Notebook: an antibody Fv against a bacterial carrier domain

The target is a carrier domain-containing protein from Bacteria, and the binder is an antibody Fv with two chains, VH and VL, each numbered sequentially from its first residue.

Target sequence: MEEKLKEIMAEIFGVKREEINDDSGMNNMEAWDSLSHLQLIAMIEERFGISIDTDNLMKMTSFGDIKKILESQNVKN

Starting design: VH: QVQLQESGPGLVKPSETLSVTCTVSGGSISSGGDYWGWIRQPPGKGLEWIGSISYSGRTLYNPSLKSRVTISVDTSKNQFSLKLSSVTAADTAVYYCARLEGVYDDDSPLDIAHLFAHWGQGTLVTVSS VL: DIQMTQSPSTLSASVGDSVTITCRASQSVYKFLAWYQQKPGKAPKLLIYKADTLQSGVPSRFSGSGSGTEFTLTISSLQPDDFATYYCQQVFGSSITFGQGTKLEIK

Here is the predicted structure of the unmutated complex.
Amino acid sequence: MEEKLKEIMAEIFGVKREEINDDSGMNNMEAWDSLSHLQLIAMIEERFGISIDTDNLMKMTSFGDIKKILESQNVKN
Amino acid sequence: QVQLQESGPGLVKPSETLSVTCTVSGGSISSGGDYWGWIRQPPGKGLEWIGSISYSGRTLYNPSLKSRVTISVDTSKNQFSLKLSSVTAADTAVYYCARLEGVYDDDSPLDIAHLFAHWGQGTLVTVSS
Amino acid sequence: DIQMTQSPSTLSASVGDSVTITCRASQSVYKFLAWYQQKPGKAPKLLIYKADTLQSGVPSRFSGSGSGTEFTLTISSLQPDDFATYYCQQVFGSSITFGQGTKLEIK
């Protein structure tokens, strides 16, 4: 799960996977804006085969937060 | 009020590079928060998004065109440009530039609608020998 | 890529009719959907964003509804000015996609 998520974020934001840590988020990543946020969520749903609740879209603003939300939905891939 | 105008050659030979420039007036590309997009429409056909660019140079490209597309911004001239390489007759279209705007909802900072409310007039580019 | 499919492709109607155009997404786009009107030789004009919110200056006879994968544009009491082509557009996915368009023709 974690490596797949880093791969998606690296693709969307145009950064190296190694640069991504738990604090990587909208507040400190220039490429992570309101538009790329939606694109990130869409790619997560596609690649993990899940549907994310609207309330969780607003909480998925860092790598650490996304991991917690995906774990709460029992995503193992 | 923001206004957009496309300019460039109307005729391009096959295998060459199509180039169109959008000049923005009544507002600044560098004001942030927006993307600047290219959309095309072959005669009698639907709309196809080509790509968009932020003021800082971040690009988003249609995957089907990505290998042939370069979008660039020149903030000093308040312009952004499209280059499409290796063109064929299938690339004949009206080319529009447009502002991809974020409309912010005070109730939810992440519930931002992105929309094309401001378009240029469009310019026909024909690919022909 | 999220595919947007409009139906019908062509619609004939008379002034005063009410019509409905549908747009279906291949996966949920939540409410991140817009509707555009385009007349021959003109750039598209934004009508509705966030599925159901009218753009400033758009007549109230235009309305939108839906969320997830199914969306509708309804035009009540058609006027001569409404005969045009209509496009839906999503902005949720990794690329921006338009529906193929619905041409609304005078009967």

All structures and binding effects described here are computed predictions; none has been measured.

The first mutant carries three mutations: Leu60 to Trp and Leu110 to Ile in VH, and Tyr30 to Arg in VL. Leu60, in CDR-H2, packs against the target's Leu35 and Gln39. Leu110, in CDR-H3, packs against Met58. Tyr30, in CDR-L1, lies on Glu45 and Leu57, and its side chain hydrogen-bonds to Glu45 and to the backbone of Ile52. The mutant is expected to be a far weaker binder, so the starting design stays in place. The model gives no reliable position for any of the three new side chains, and the loss can't be assigned to one of them.

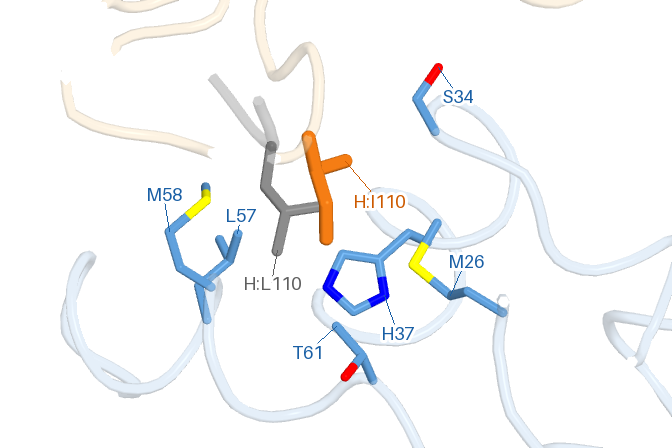
VH Leu110 to Ile, with the old side chain in gray, the new one in orange and target residues including His37, Leu57 and Met58 in blue. The close-ups each come from a single predicted structure, whose polar contacts are dashed; the text goes by what most predictions agree on, which may be fewer bonds.

Next come Ser28 to Ala and Tyr30 to Trp, both in CDR-L1 of VL. Ser28 has no lasting contact with the target, while Tyr30 makes the contacts just described. Predicted binding is weaker, and the mutant is dropped. Neither new side chain is placed with confidence. Trp keeps an aromatic ring but lacks Tyr's hydroxyl, which may be part of the cost.

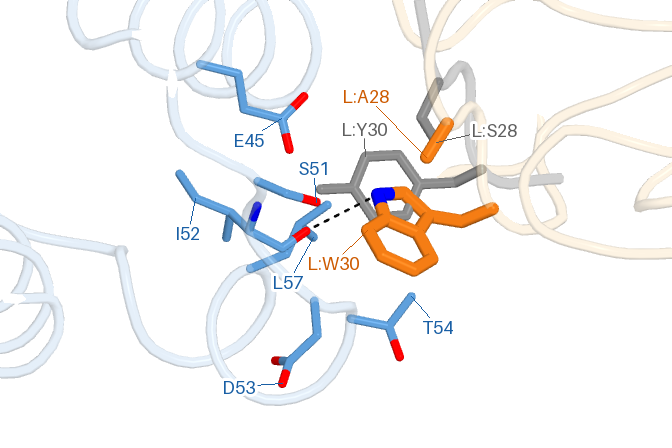
VL Tyr30 to Trp and Ser28 to Ala, drawn with target residues including Glu45, Ile52 and Leu57.

Tyr30 to Leu in VL is tried alone, replacing the same ring and hydroxyl with a greasy, non-aromatic side chain. The result is a predicted loss, and the best design so far is unchanged. Leu30 has no dependable modelled position. Because Leu can't form side-chain hydrogen bonds, losing those to Glu45 and Ile52 is a likely reason.

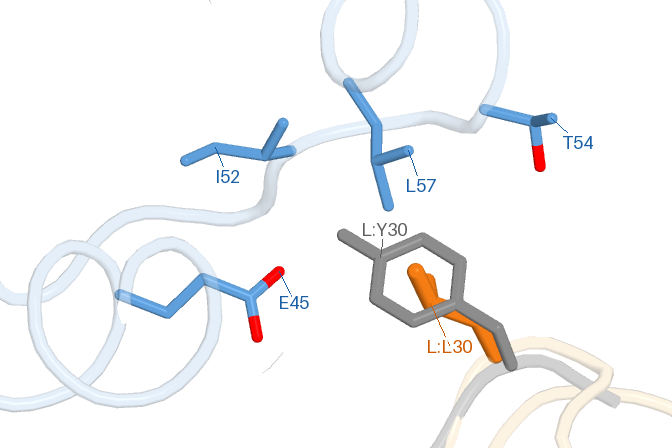
VL Tyr30 to Leu, drawn with target residues Glu45, Ile52, Thr54 and Leu57.

Two mutations in CDR-H3 of VH follow: Ser108 to Tyr and Ile112 to Leu. Ser108 makes no steady contact, and Ile112 packs against the target's Ser34. The pair is predicted to be severely damaging and isn't kept. Both new side chains are uncertain in the model, so the contacts don't say which mutation matters. Tyr is much larger than Ser, and fitting it into the loop may be difficult.

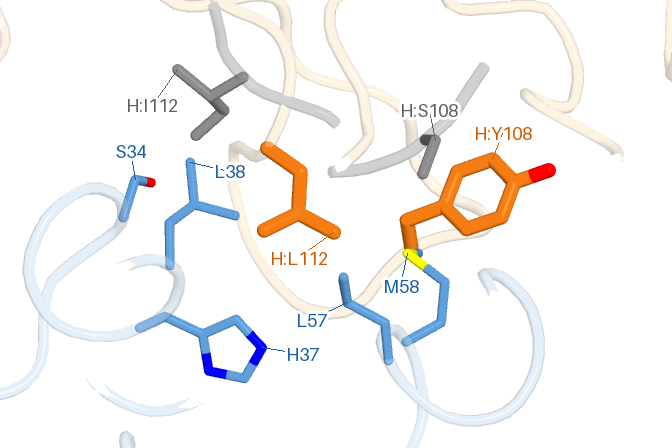
VH Ile112 to Leu and Ser108 to Tyr, drawn with target residues including Ser34, Leu38 and Met58.

Another VL pair joins Tyr30 to Ser with Ser94 to Thr. Tyr30 has its contacts with Glu45, Leu57 and Ile52; Ser94, in CDR-L3, only grazes Gln39, Ala42 and Met43. This mutant is expected to be a much weaker binder, and the best design so far stands. Neither replacement settles into a trustworthy position. Ser is too small to replace Tyr's ring, though the pair alone can't show how the loss is shared.

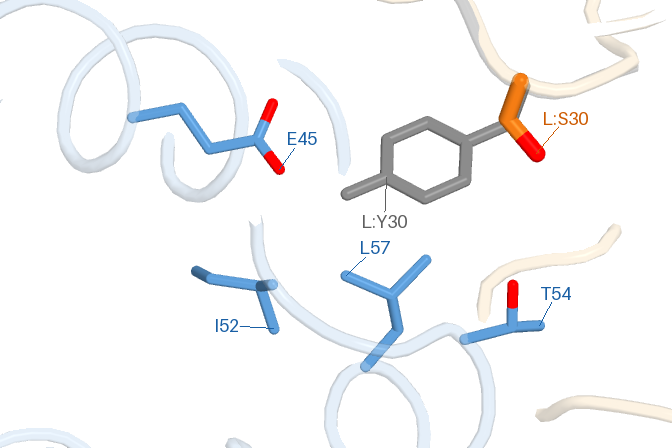
VL Tyr30 to Ser laid onto the earlier design's pose, drawn with target residues Glu45, Ile52, Thr54 and Leu57.

Tyr30 to Ser in VL is then made by itself, with the same old contacts at stake. It is predicted to be harmful, though less so than the pair, and it isn't carried forward. Ser30 again lacks a confident position. Ser keeps a hydroxyl but not the ring, which suggests that a small polar group isn't enough here.

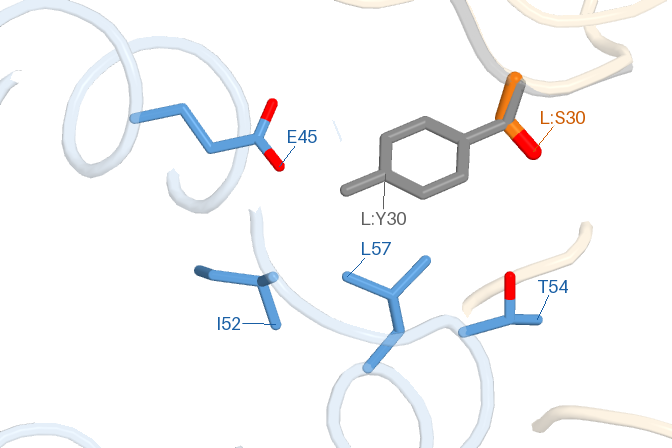
VL Tyr30 to Ser as a single mutation, laid onto the earlier design's pose beside target residues Glu45, Ile52, Thr54 and Leu57.

A triple mutant changes Tyr35 to Phe in VH, and Phe32 to Tyr and Ser95 to Arg in VL. Tyr35, in CDR-H1, hydrogen-bonds to the target's Asp33 and packs on Asp33 and Leu35. Phe32, in CDR-L1, packs on Leu38, and Ser95, in CDR-L3, has no steady contact. Predicted binding is weaker, so the mutant is set aside. None of the new side chains is confidently placed. Phe35 can't make Tyr's hydrogen bond to Asp33, which may contribute, but the three effects aren't separated.

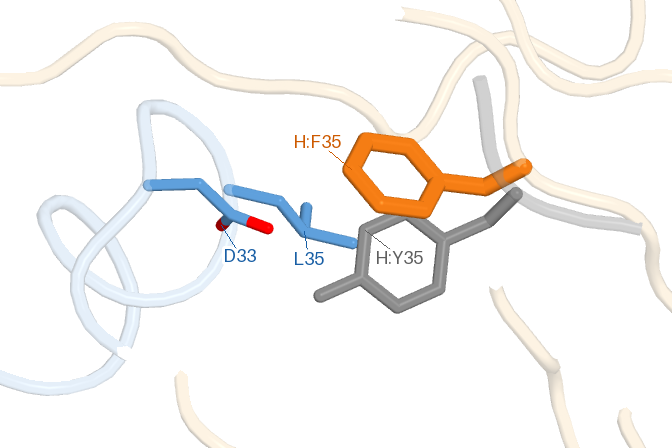
VH Tyr35 to Phe laid onto the earlier design's pose, drawn with target residues Asp33 and Leu35.

The following mutant combines Ile112 to Gly in VH with Ser94 to Thr in VL. Ile112 packs on Ser34, and Ser94 has only its light contacts with Gln39, Ala42 and Met43. The combination is predicted to be tolerated, with binding about level, and the best design so far is kept. Gly112 makes no steady contact, while Thr94 packs on Met43. In VH, Tyr104 now meets Ser34 and Leu110 meets His37, and these new contacts may offset the loss of Ile's side chain.

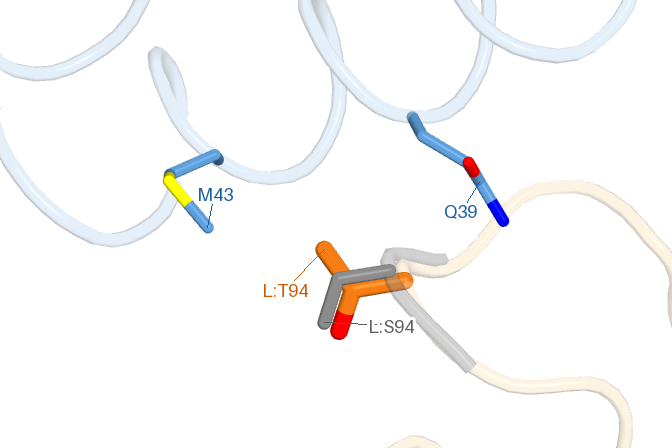
VL Ser94 to Thr, drawn with target residues Gln39 and Met43.

Tyr35 to Arg in VH is paired with Phe32 to Glu in VL. The old residues are the aromatic partners of Asp33 and Leu35, and of Leu38. A large predicted loss follows, and the mutant is discarded. Neither charged side chain has a reliable position. Glu32 would bring a negative charge to a place where a ring meets the hydrophobic Leu38, a plausible part of the problem, though the pair doesn't isolate it.

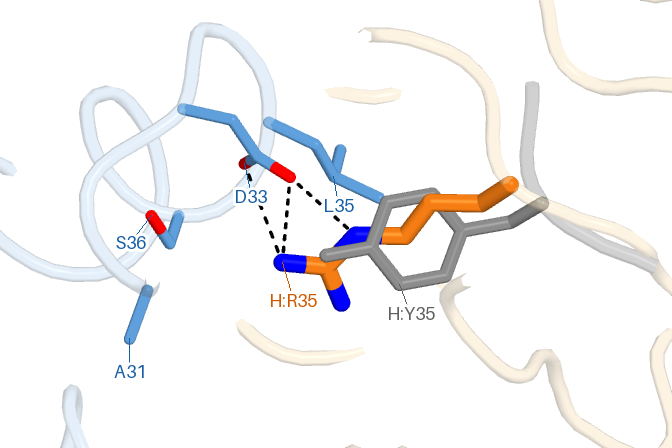
VH Tyr35 to Arg, drawn with target residues Ala31, Asp33, Leu35 and Ser36.

Leu60 to Pro in VH comes as a single mutation in CDR-H2, where Leu60 packs on Leu35 and Gln39. This one is predicted to be advantageous, and it becomes the best design so far. Pro60 itself only brushes Gln39. Nearby, Ser56 now packs on Glu30, and Arg58 packs on Ser36 and hydrogen-bonds to Gln39, giving up its packing on Ala31. Proline's rigidity may favor a loop shape that suits these neighbors.

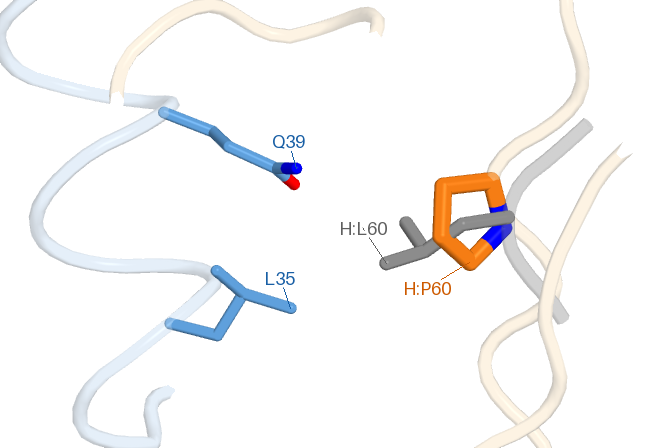
VH Leu60 to Pro, drawn with target residues Leu35 and Gln39.

With Pro60 in place, Arg58 to Gln in VH is joined to Tyr30 to Arg in VL. Arg58 hydrogen-bonds to the backbone of Ile12 and to Gln39 and packs on Ser36; Tyr30 has its usual contacts. The pair is expected to be a weaker binder, and Pro60 alone remains the better background. Gln58 keeps the bond to Ile12 and packs on Ala31, but its contacts with Ser36 and Gln39 are gone. Arg30 forms a salt bridge with Glu45 and still bonds to the Ile52 backbone, yet no longer packs on Leu57. The backbone hydrogen bond from VL Gly93 to Gln39 is also lost. Charge pairing at Arg30 doesn't seem to make up for the other losses.

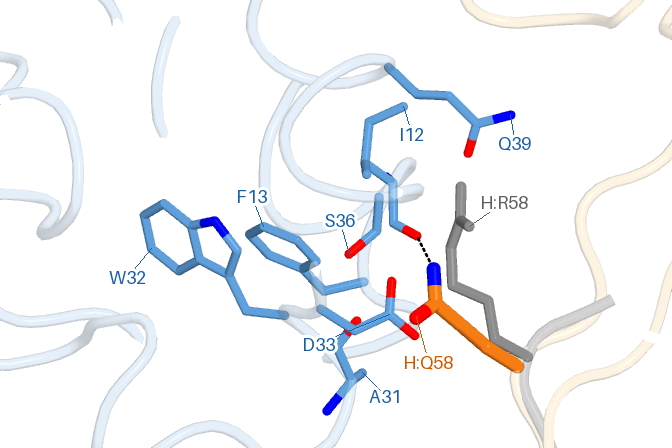
VH Arg58 to Gln, drawn with target residues including Ile12, Ala31, Ser36 and Gln39.

His114 to Leu in VH changes a CDR-H3 residue that hydrogen-bonds to Ser34 and packs on Ser34 and Leu35. Predicted binding is essentially unchanged, and the mutant isn't adopted. Leu114 gives up the hydrogen bond but packs on Ser34, Leu35 and Leu38. VH Leu100 gains contact with Leu35, and Ile112 with Met58, while the backbone bond to Gln39 passes from VL Gly93 to Ser94. Added hydrophobic contact probably balances the lost polar one.

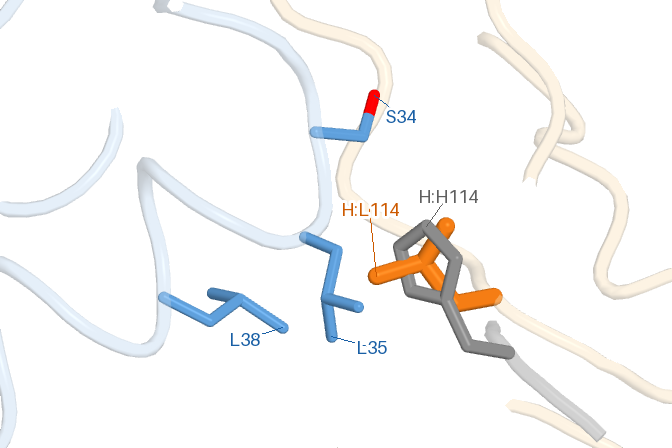
VH His114 to Leu, drawn with target residues Ser34, Leu35 and Leu38.

The same His114 to Leu returns with Val103 to Ala, also in CDR-H3 of VH, and Ser94 to Leu in VL. Val103 has no steady contact, and Ser94 lightly touches Ile12, Gln39, Ala42 and Met43. Together the three give a predicted gain, and all are carried forward with Pro60. Leu114 again packs on Ser34, Leu35 and Leu38. Leu94 packs on Gln39 and Met43, and its backbone bonds to Gln39; Ala103 still touches nothing steadily. Since Leu114 alone is roughly neutral, the gain seems to need one or both partners, and Leu94's larger hydrophobic surface is a reasonable candidate.

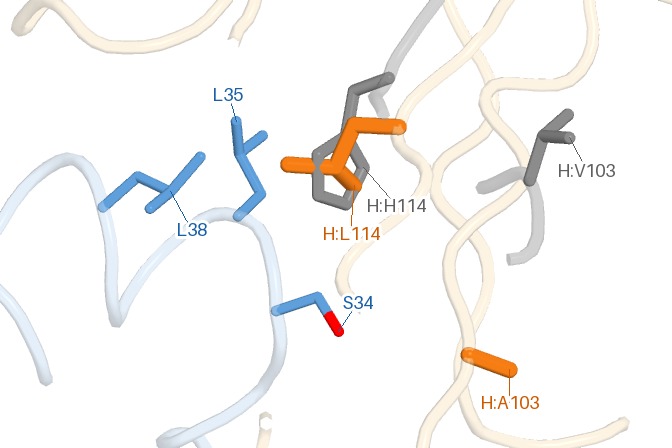
VH His114 to Leu and Val103 to Ala, drawn with target residues Ser34, Leu35 and Leu38.

Phe92 to Tyr, in CDR-L3 of VL, alters a ring that packs on Leu38, Ile41 and Ala42. The mutation is predicted to be harmless, not helpful, so Phe92 stays. Tyr92 keeps all that packing and adds hydrogen bonds to Glu45 and to the backbone of Ala42. The contacts don't explain why these extra bonds bring no predicted gain.

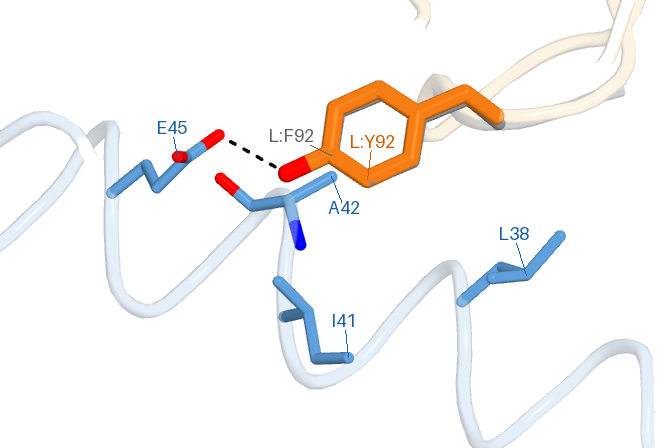
VL Phe92 to Tyr, drawn with target residues Leu38, Ile41, Ala42 and Glu45.

Three mutations come together next: Arg58 to Val and Leu110 to Ile in VH, and Phe32 to Trp in VL. Arg58 bonds to the Ile12 backbone and Gln39 and packs on Ala31 and Ser36; Leu110 packs on Met58, and Phe32 on Leu38. The mutant is predicted to be badly damaging, and the best design so far is retained. No new side chain has a confident position. Val can't make Arg's polar contacts, which may contribute, but the shares remain unknown.

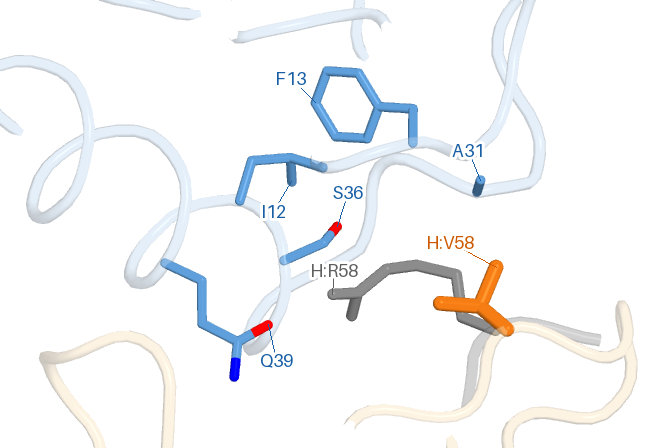
VH Arg58 to Val laid onto the earlier design's pose, drawn with target residues including Ile12, Ser36 and Gln39.

Phe92 to Trp in VL puts a bigger aromatic at the position that packs on Leu38, Ile41 and Ala42. It is expected to be a far weaker binder, and Phe92 is kept. Trp92 holds all three contacts and adds Leu57, so the listed contacts don't account for the loss. Its extra size may carry a cost they don't show.

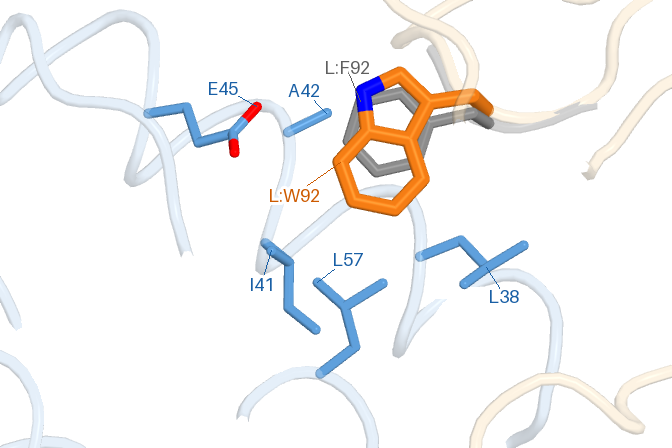
VL Phe92 to Trp, drawn with target residues including Leu38, Ile41, Ala42 and Leu57.

Pro109 to Asp and Leu110 to Phe sit side by side in CDR-H3 of VH. Pro109 has no steady contact, and Leu110 packs on Met58. The pair is predicted to be helpful and is carried forward. Asp109 still makes no steady contact, and Phe110 packs on Met58 as Leu110 did. Phe's larger aromatic surface may suit Met58, but the two mutations aren't tested apart.

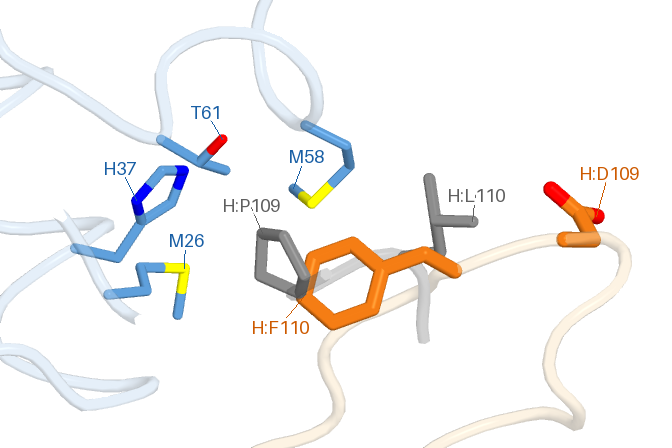
VH Leu110 to Phe and Pro109 to Asp, drawn with target residues Met26, His37, Met58 and Thr61.

This last mutant is the overall best, predicted to bind far more strongly than the starting design, with moderate confidence in its modelled interface. It combines Pro60, Ala103, Asp109, Phe110 and Leu114 in VH with Leu94 in VL.

Final design: VH: QVQLQESGPGLVKPSETLSVTCTVSGGSISSGGDYWGWIRQPPGKGLEWIGSISYSGRTPYNPSLKSRVTISVDTSKNQFSLKLSSVTAADTAVYYCARLEGAYDDDSDFDIALLFAHWGQGTLVTVSS VL: DIQMTQSPSTLSASVGDSVTITCRASQSVYKFLAWYQQKPGKAPKLLIYKADTLQSGVPSRFSGSGSGTEFTLTISSLQPDDFATYYCQQVFGLSITFGQGTKLEIK

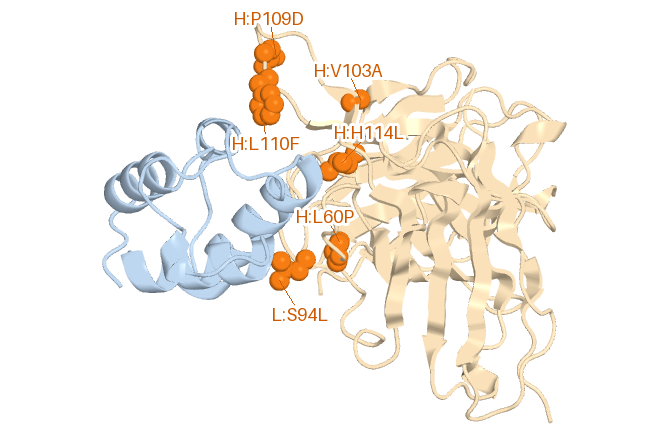
The whole final complex, with the target in pale blue, the binder in pale orange and the side chains that differ from the start as orange spheres.

For this target, the predictions favor a mostly hydrophobic binding surface with a few well-placed polar contacts. At VL position 30, Tyr is the best choice tried: it combines a ring over Glu45 and Leu57 with hydrogen bonds to Glu45 and the Ile52 backbone. Leu and Ser each lose predicted binding alone, and mutants containing Trp or Arg also do worse. At VL position 92, Phe or Tyr suits Leu38, Ile41 and Ala42, whereas Trp is best avoided.

Around Ser34, Leu35 and Leu38, Leu at VH position 114 is at least tolerated. Leu at VL position 94 and Phe at VH position 110 appear in improved combinations, near Met43 and Met58 respectively, but neither is proven alone. Pro at VH position 60 is helpful by itself, seemingly through its neighbors. Keeping Arg58 and Tyr35 in VH and Phe32 in VL is the cautious choice, since every mutant that changes them is predicted to be weaker, though always alongside other mutations. VH Ile112 looks more flexible: Gly is tolerated in one pair, while Leu appears in a damaging one. Finally, a longer contact list doesn't guarantee a predicted gain, as Tyr and Trp at VL position 92 both show.